Side-chain chemistry at an antibody interface with an anti-sigma factor antagonist

A surface that mixes opposite charges, exposed backbone and nonpolar side chains poses a difficult chemical problem: a binder must cover the nonpolar groups while replacing the hydrogen bonds that the polar ones lose when water is displaced. The site considered here, formed by helices, strands and loops of an anti-sigma factor antagonist from Bacteroidota, is such a surface, and the binder is an antibody Fv. All structures and binding outcomes below are computational estimates, and none has been measured.

The target sequence is: MKYQTELKDNILYIRLEGDLIAGADTQQMIDSVDDMQEGNVLLCAVDLSNVRFMDSSGMGVLVSLLTKFRNRGGELVLIKPSDHIRKLLIVTKLNAIFTIAENDDFAAQFLKESTY

The starting design is: VH: EVQLLESGGGLVQPGGSLRLSCAASGFTFSDYGMSWVRQAPGKGLEWVSSIRRNGDRTYYADSVKGRFTISRDNSKNTLYLQMNSLRAEDTAVYYCARNSRKGLTVYGALAVWGQGTTVTVSS VL: QAVLTQPASLSASPGASASLTCTLRSGISVRDYSIYWYQQKPGSPPQYLLRYYSDSDKQQGSGVPSRFSGSKDASANAGILLISGLQSEDEADYYCMILQLTTWVFGGGTKLTVL

Here is the predicted structure of the unmutated complex.
Amino acid sequence: MKYQTELKDNILYIRLEGDLIAGADTQQMIDSVDDMQEGNVLLCAVDLSNVRFMDSSGMGVLVSLLTKFRNRGGELVLIKPSDHIRKLLIVTKLNAIFTIAENDDFAAQFLKESTY
Amino acid sequence: EVQLLESGGGLVQPGGSLRLSCAASGFTFSDYGMSWVRQAPGKGLEWVSSIRRNGDRTYYADSVKGRFTISRDNSKNTLYLQMNSLRAEDTAVYYCARNSRKGLTVYGALAVWGQGTTVTVSS
Amino acid sequence: QAVLTQPASLSASPGASASLTCTLRSGISVRDYSIYWYQQKPGSPPQYLLRYYSDSDKQQGSGVPSRFSGSKDASANAGILLISGLQSEDEADYYCMILQLTTWVFGGGTKLTVL
Repeated sequence: MKYQTELKDNILYIRLEGDLIAGADTQQMIDSVDDMQEGNVLLCAVDLSNVRFMDSSGMGVLVSLLTKFRNRGGELVLIKPSDHIRKLLIVTKLNAIFTIAENDDFAAQFLKESTY
Repeated sequence: EVQLLESGGGLVQPGGSLRLSCAASGFTFSDYGMSWVRQAPGKGLEWVSSIRRNGDRTYYADSVKGRFTISRDNSKNTLYLQMNSLRAEDTAVYYCARNSRKGLTVYGALAVWGQGTTVTVSS
Repeated sequence: QAVLTQPASLSASPGASASLTCTLRSGISVRDYSIYWYQQKPGSPPQYLLRYYSDSDKQQGSGVPSRFSGSKDASANAGILLISGLQSEDEADYYCMILQLTTWVFGGGTKLTVL
């Protein structure tokens, strides 16, 4: 699994590629997010458009990221998961806690206008 | 002036139903998430339910799941709580609260509160 | 084990400081949470006081005096509300709260008595 991060307009974008399975790469990503949160970054968008496969450990990574932002009072959105990943979110009932955006513009609008 | 005004409380028998309303004024209601928080006589605060600004997500405490339904009508600036299958332990003052703020950061604070409406569940 | 634990009561003298604690249960860390504080006087709704995440990420509620401040004690796994220069009107119930994923969780509250 590869990842890239970009901070743009106070939103942390995380671009994932390959298979989302918990391991050393995902732990390094989580550590990088912790570093960014020291800079008061409260909004995150996780781009799943290039993720082909995700298992239960990968879903746990997504929930961990969501938790980090929400526990602080921020928010996280998923961008463009594949149909397979959408079905996984539905069968696990994680679609009830994640918001899905079709592109960066919708994600940014949602994050900047969201409240609990 | 930002205001939240609850209504619809009253005396009801166990197993009964009530619908609470919260009228909002002085702010753009559709920009904010909303919550219900209750307080039993002589007890602490207990979060009951929350709803996002457009109503697309609702959240419930385990103690009320399946019995209570939160909803909102943004055209009427009104938040609702439908309470069914009421029990004695639901007796409380019910507060309407506005989540912290619209826009760039969401802090989760319940920054504006109404005066509350009293629900008494007793035979 | 309760998610948040607060002592039931605390007494302090006028002009002194009071330090109110909100201890998170084992398995979660105060480092990871914003801690929200509320004041409630008898017969009134709660009032939002402040949120504390870190010294660089905190928020004072509207109209809340600067003598109210937040901090954390990581070794105790606790959020702290400090009230300095105590006044008689500070006698109230104080609640802490965290946002835990999709739930709002309150502590049991502390009754502060100003003697």

Numbering is sequential along each chain and follows no antibody scheme. Antibody residues are labelled heavy-chain or light-chain, and each mutant is built on the best design so far.

In the starting model, the heavy chain engages the target's C-terminal segment through to Tyr116, while heavy-chain Arg57 hydrogen-bonds to the backbone of target Asn95, Ala96 and Phe98. The light chain lies against the helix bearing target Leu66, Asn71 and Arg72.

Heavy-chain Gly33Trp + light-chain Leu101Thr greatly weakens predicted binding and is discarded. Heavy-chain Gly33, in CDR-H1, makes a backbone hydrogen bond to target Thr115, a close approach that may leave no room for an indole ring. Light-chain Leu101, in CDR-L3, rests against target Leu66, where threonine would offer less nonpolar surface. The mutant cannot be placed reliably on the target, and either mutation could be responsible.

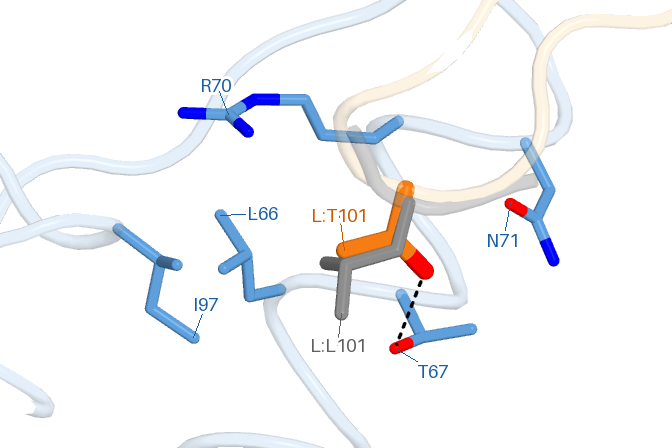
Light-chain Leu101Thr beside target Leu66, Asn71 and Ile97, with the old side chain in gray, the new one in orange and target residues in blue. Dashes in these pictures mark polar contacts in a single prediction; the text goes by what most predictions agree on, which may be fewer bonds.

With heavy-chain Asn99Ser + heavy-chain Val106Ala in place, the binder is predicted to roughly match the starting design, which is retained. Both CDR-H3 positions lose their packing against target Tyr116, along with their respective hydrogen bonds to the backbone of target Tyr116 and Gly73. The antibody shifts, and heavy-chain Arg52 loses its salt bridge to target Glu75. Heavy-chain Arg101, however, now reaches target Gly73, Ser114 and Tyr116, which may compensate.

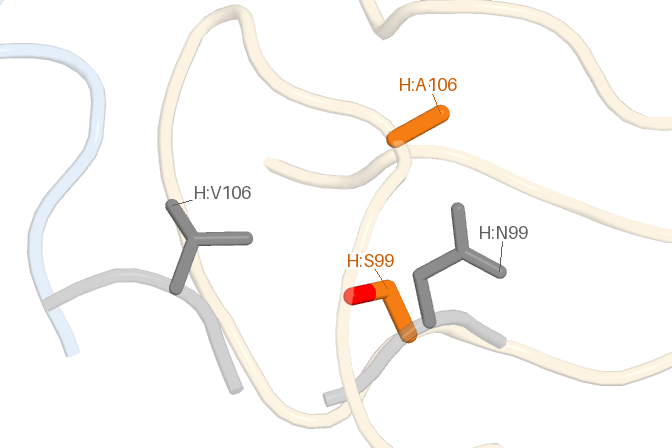
Heavy-chain Asn99Ser + heavy-chain Val106Ala, with the old binder superimposed on the new pose and no target residue near enough to draw.

What is modelled next is heavy-chain Thr105Leu + light-chain Asp57Ser, which appears to impair binding and is dropped. Heavy-chain Thr105 only grazes target Leu42, whereas light-chain Asp57, in CDR-L2, forms a salt bridge with target Arg72. Neutral serine cannot replace that charge pairing. This is a plausible cause, although the mutant yields no dependable structure in which to check it.

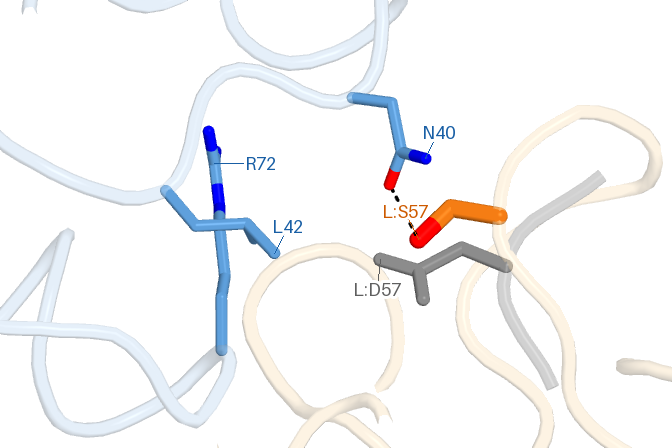
Light-chain Asp57Ser with target Asn40, Leu42 and Arg72.

With heavy-chain Arg57Gly + light-chain Tyr53Arg, predicted binding goes down, and the starting design stands. Glycine removes the CDR-H2 side chain that bonds to the target backbone around Ala96. Light-chain Tyr53 lies against target Arg72, so its mutation exchanges an aromatic ring, a good partner for a guanidinium group, for a like charge. Either could be costly, and the mutant's binding geometry is uncertain.

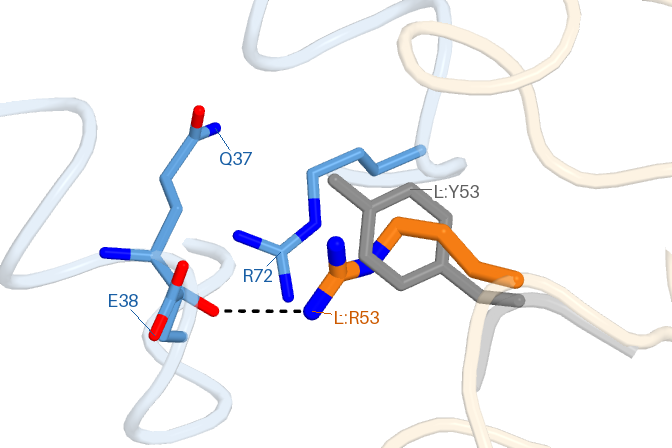
Light-chain Tyr53Arg with target Gln37, Glu38 and Arg72.

Heavy-chain Asp31Lys + heavy-chain Leu104Val strengthens predicted binding, making this the best design so far. Heavy-chain position 31 stays in marginal contact with target Glu113 and Thr115, but a positive charge may suit the nearby glutamate better than a negative one. At heavy-chain position 104, leucine leans on target Lys112, while the shorter valine meets target Asn10. The two contributions cannot be separated.

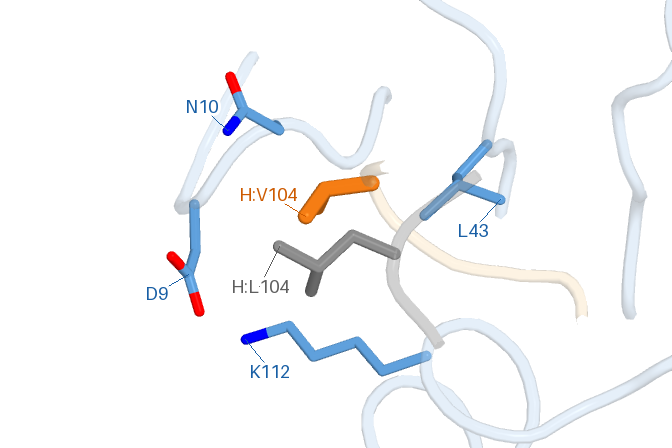
Heavy-chain Leu104Val with target Asp9, Asn10, Leu43 and Lys112.

With heavy-chain Lys102Arg + light-chain Leu101Ile added, the binder is predicted to outbind the best design so far, and both mutations are carried forward. The lysine skims the target's C-terminal segment, and the arginine finds no lasting partner in this model. The isoleucine preserves the packing against target Leu66 and the backbone hydrogen bond to target Arg70, and adds one to target Asn71, perhaps because its β-branch restrains the loop. Elsewhere, light-chain Ser56 gains a hydrogen bond to target Asn40, while heavy-chain Arg57 loses one to target Ala96. These modest changes only partly explain the gain.

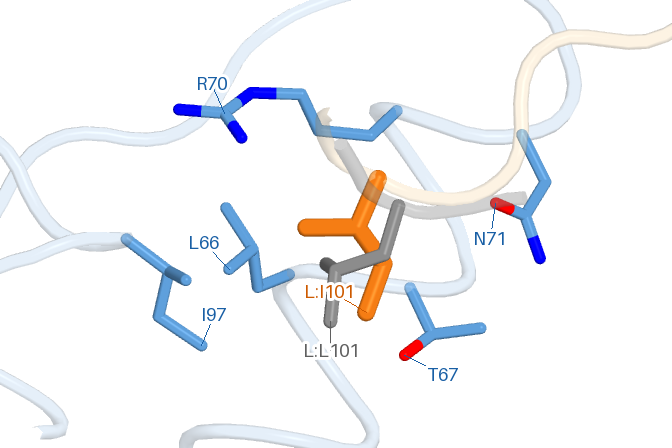
Light-chain Leu101Ile with target Leu66, Arg70, Asn71 and Ile97.

Modelling heavy-chain Arg101Gln + light-chain Ile101Leu suggests that it impairs binding, so it is not kept. The restored leucine makes the same contacts as isoleucine. The glutamine gives up a positive charge and a faint contact with target Glu113, which may mean weaker electrostatic attraction, but the contacts alone do not account for the decline.

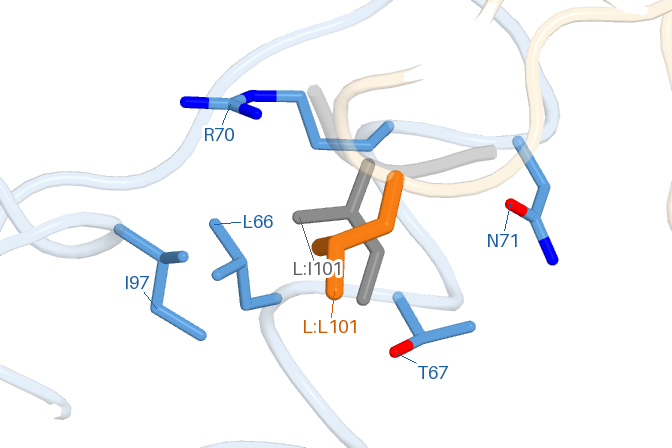
Light-chain Ile101Leu with target Leu66, Arg70, Asn71 and Ile97.

With heavy-chain Gly103Tyr + light-chain Asp57Tyr, computed binding falls steeply, and the mutant is rejected. No trustworthy complex emerges. Heavy-chain Gly103 lies at the edge of contact with target Lys112, where a large ring might crowd the site or distort CDR-H3. Replacing light-chain Asp57 again removes the negative partner of target Arg72, a loss common to serine and tyrosine, though neither is tested alone.

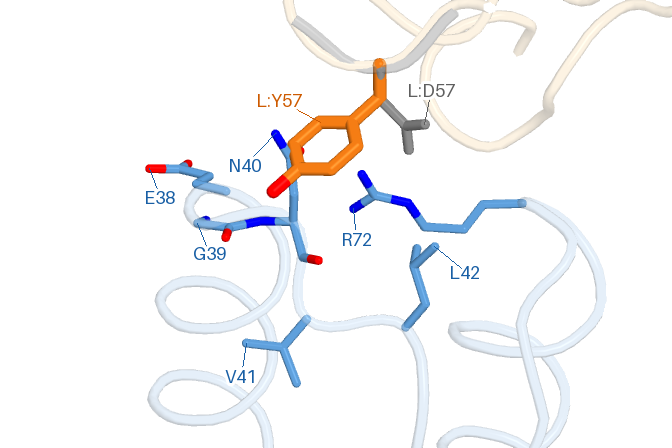
Light-chain Asp57Tyr, superimposed on the earlier design's pose, with target Asn40, Leu42 and Arg72.

Heavy-chain Gly33Val + light-chain Tyr33His weakens predicted binding and is set aside. The histidine, in CDR-L1, reproduces the tyrosine's hydrogen bond and packing with target Asn71. The valine lacks the glycine's backbone bond to target Thr115, the antibody moves, and light-chain Ile101 loses its contacts with target Leu66 and Asn71. Taken with the earlier tryptophan, this suggests that heavy-chain position 33 has little room for a side chain.

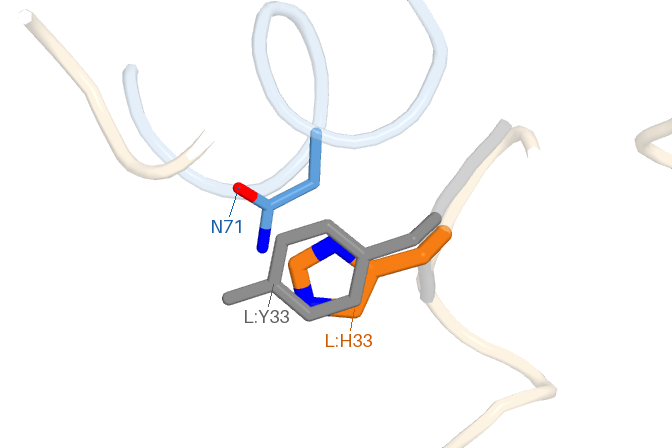
Light-chain Tyr33His with target Asn71.

With heavy-chain Asn99Asp + heavy-chain Val106Ala in place, the binder is expected to outbind the best design so far and replaces it. The aspartate sits against target Tyr116 instead of hydrogen-bonding to its backbone. The alanine brushes target Gly73, where the valine by this stage has no stable contact. Further gains appear in CDR-H2: heavy-chain Arg53 bonds to target Tyr116 backbone to backbone, and heavy-chain Arg57 and Tyr59 engage target Ala96, although light-chain Tyr33 loses its hydrogen bond to target Asn71. The same alanine brings no clear benefit when paired with serine, which hints at a role for aspartate, but that mutant has a different background.

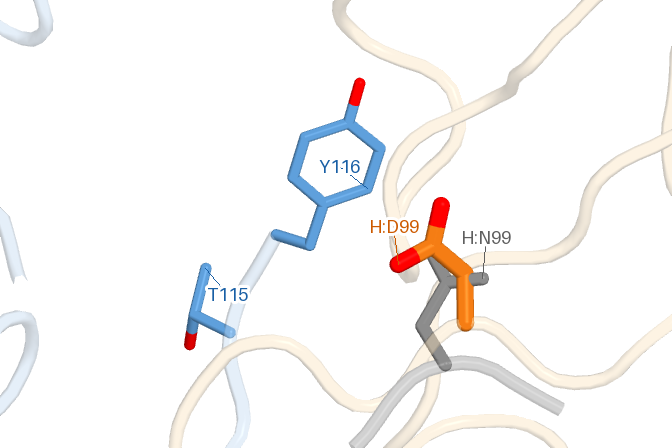
Heavy-chain Asn99Asp with target Thr115 and Tyr116.

What is modelled in the next case is light-chain Gln100Asp + light-chain Thr102Ile, which appears to leave binding largely unaffected and is not adopted. Light-chain position 100 remains on the fringe of target Asn71. The isoleucine keeps the threonine's packing against target Ile97 but not its backbone hydrogen bond to target Tyr116. New contacts between heavy-chain Arg102 and target Leu111 may offset that loss.

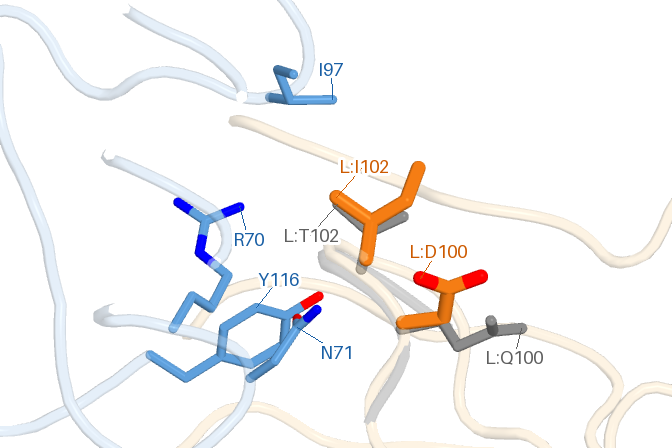
Light-chain Gln100Asp + light-chain Thr102Ile with target Arg70, Asn71, Ile97 and Tyr116.

With heavy-chain Arg52Asn + light-chain Thr102Ile, predicted binding stays about level, and the best design so far is unchanged. The shorter asparagine still touches target Tyr116 but no longer reaches target Thr99 or Phe110, and the isoleucine behaves as before. Heavy-chain Arg53 also loses its salt bridge to target Glu113. New backbone hydrogen bonds from heavy-chain Lys31 and Arg101 to target Thr115 may help restore the balance.

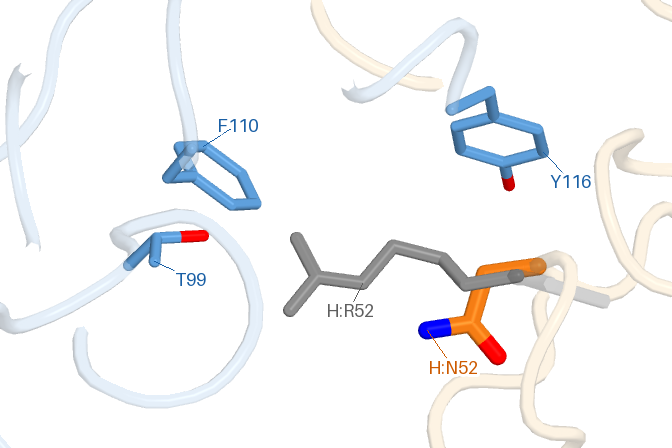
Heavy-chain Arg52Asn with target Thr99, Phe110 and Tyr116.

Heavy-chain Arg52Asn + light-chain Ser34Tyr severely weakens predicted binding and is discarded, with no well-defined complex to inspect. Because the asparagine is tolerated in the preceding mutant, suspicion falls on the tyrosine. Light-chain Ser34 fits closely against target Arg72 and hydrogen-bonds to the backbone of target Asn71 and Arg72, an arrangement that a phenol ring is probably too large to preserve.

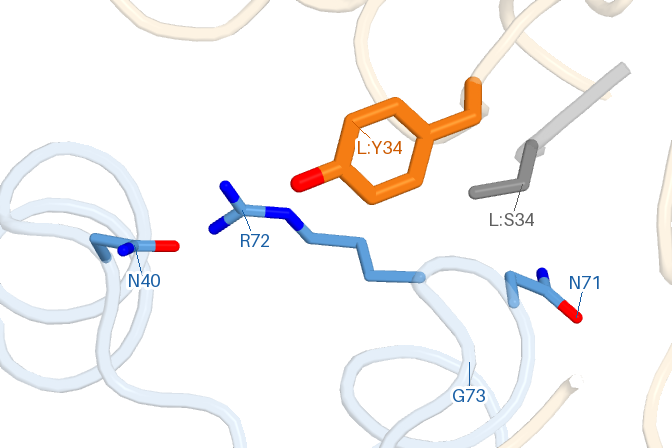
Light-chain Ser34Tyr with target Asn40, Asn71, Arg72 and Gly73.

With heavy-chain Arg101Gln + light-chain Ile101Lys in place, the binder is predicted to fall far short of the best design so far, and neither mutation is kept. Before mutation, heavy-chain Arg101 lies against target Tyr116, while light-chain Ile101 meets target Ile97 and bonds through its backbone to target Arg70 and Asn71. Lysine would put a positive charge beside both a nonpolar patch and an arginine. That may be why the decline exceeds that of glutamine paired with leucine, although the backgrounds differ and this mutant's placement is unresolved.

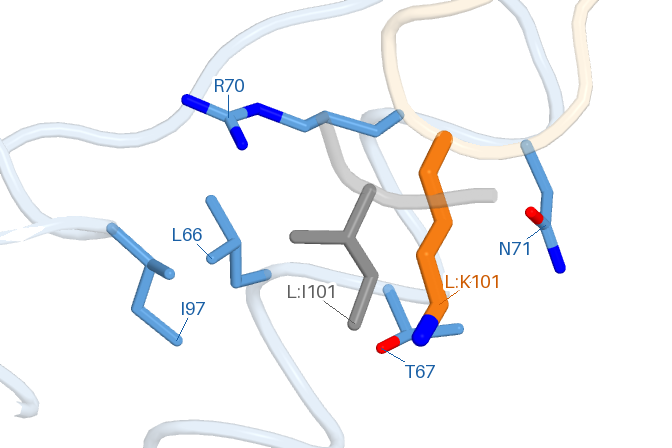
Light-chain Ile101Lys with target Leu66, Arg70, Asn71 and Ile97.

The best design overall carries heavy-chain Asp31Lys + Asn99Asp + Lys102Arg + Leu104Val + Val106Ala and light-chain Leu101Ile. It is predicted to bind far better than the starting design, and its interface is modelled with confidence.

Its sequence is: VH: EVQLLESGGGLVQPGGSLRLSCAASGFTFSKYGMSWVRQAPGKGLEWVSSIRRNGDRTYYADSVKGRFTISRDNSKNTLYLQMNSLRAEDTAVYYCARDSRRGVTAYGALAVWGQGTTVTVSS VL: QAVLTQPASLSASPGASASLTCTLRSGISVRDYSIYWYQQKPGSPPQYLLRYYSDSDKQQGSGVPSRFSGSKDASANAGILLISGLQSEDEADYYCMILQITTWVFGGGTKLTVL

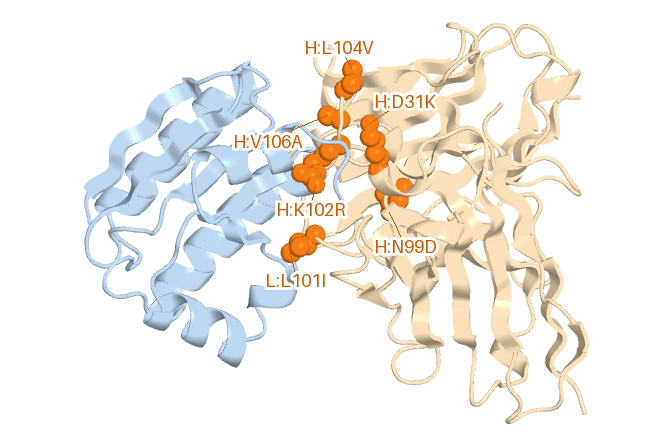
The whole final complex, with the target in pale blue, the binder in pale orange and side chains that differ from the start as orange spheres.

The predictions favor a binder that holds both the helix around target Arg72 and the target's C-terminal segment. At the helix, they favor an acid at light-chain position 57, an aromatic ring at light-chain position 53 and a small hydrogen-bonding residue at light-chain position 34. Light-chain position 101 is best left branched and nonpolar, near target Leu66 and Ile97, while heavy-chain Arg57 supplies hydrogen bonds to the backbone around target Ala96.

At the C-terminal segment, they favor glycine at heavy-chain positions 33 and 103, heavy-chain Asp99 and Arg101 against target Tyr116, and basic side chains near the target's glutamates. In the final model, heavy-chain Arg53 pairs with target Glu113 and heavy-chain Arg102 with target Glu75. Heavy-chain position 52 and light-chain positions 100 and 102 appear more permissive. Since every mutant carries two mutations, these preferences remain inferences, but the predictions argue against adding bulk where a loop approaches the target closely, removing the acidic partner of target Arg72, or placing positive charge beside target Arg70 and Arg72.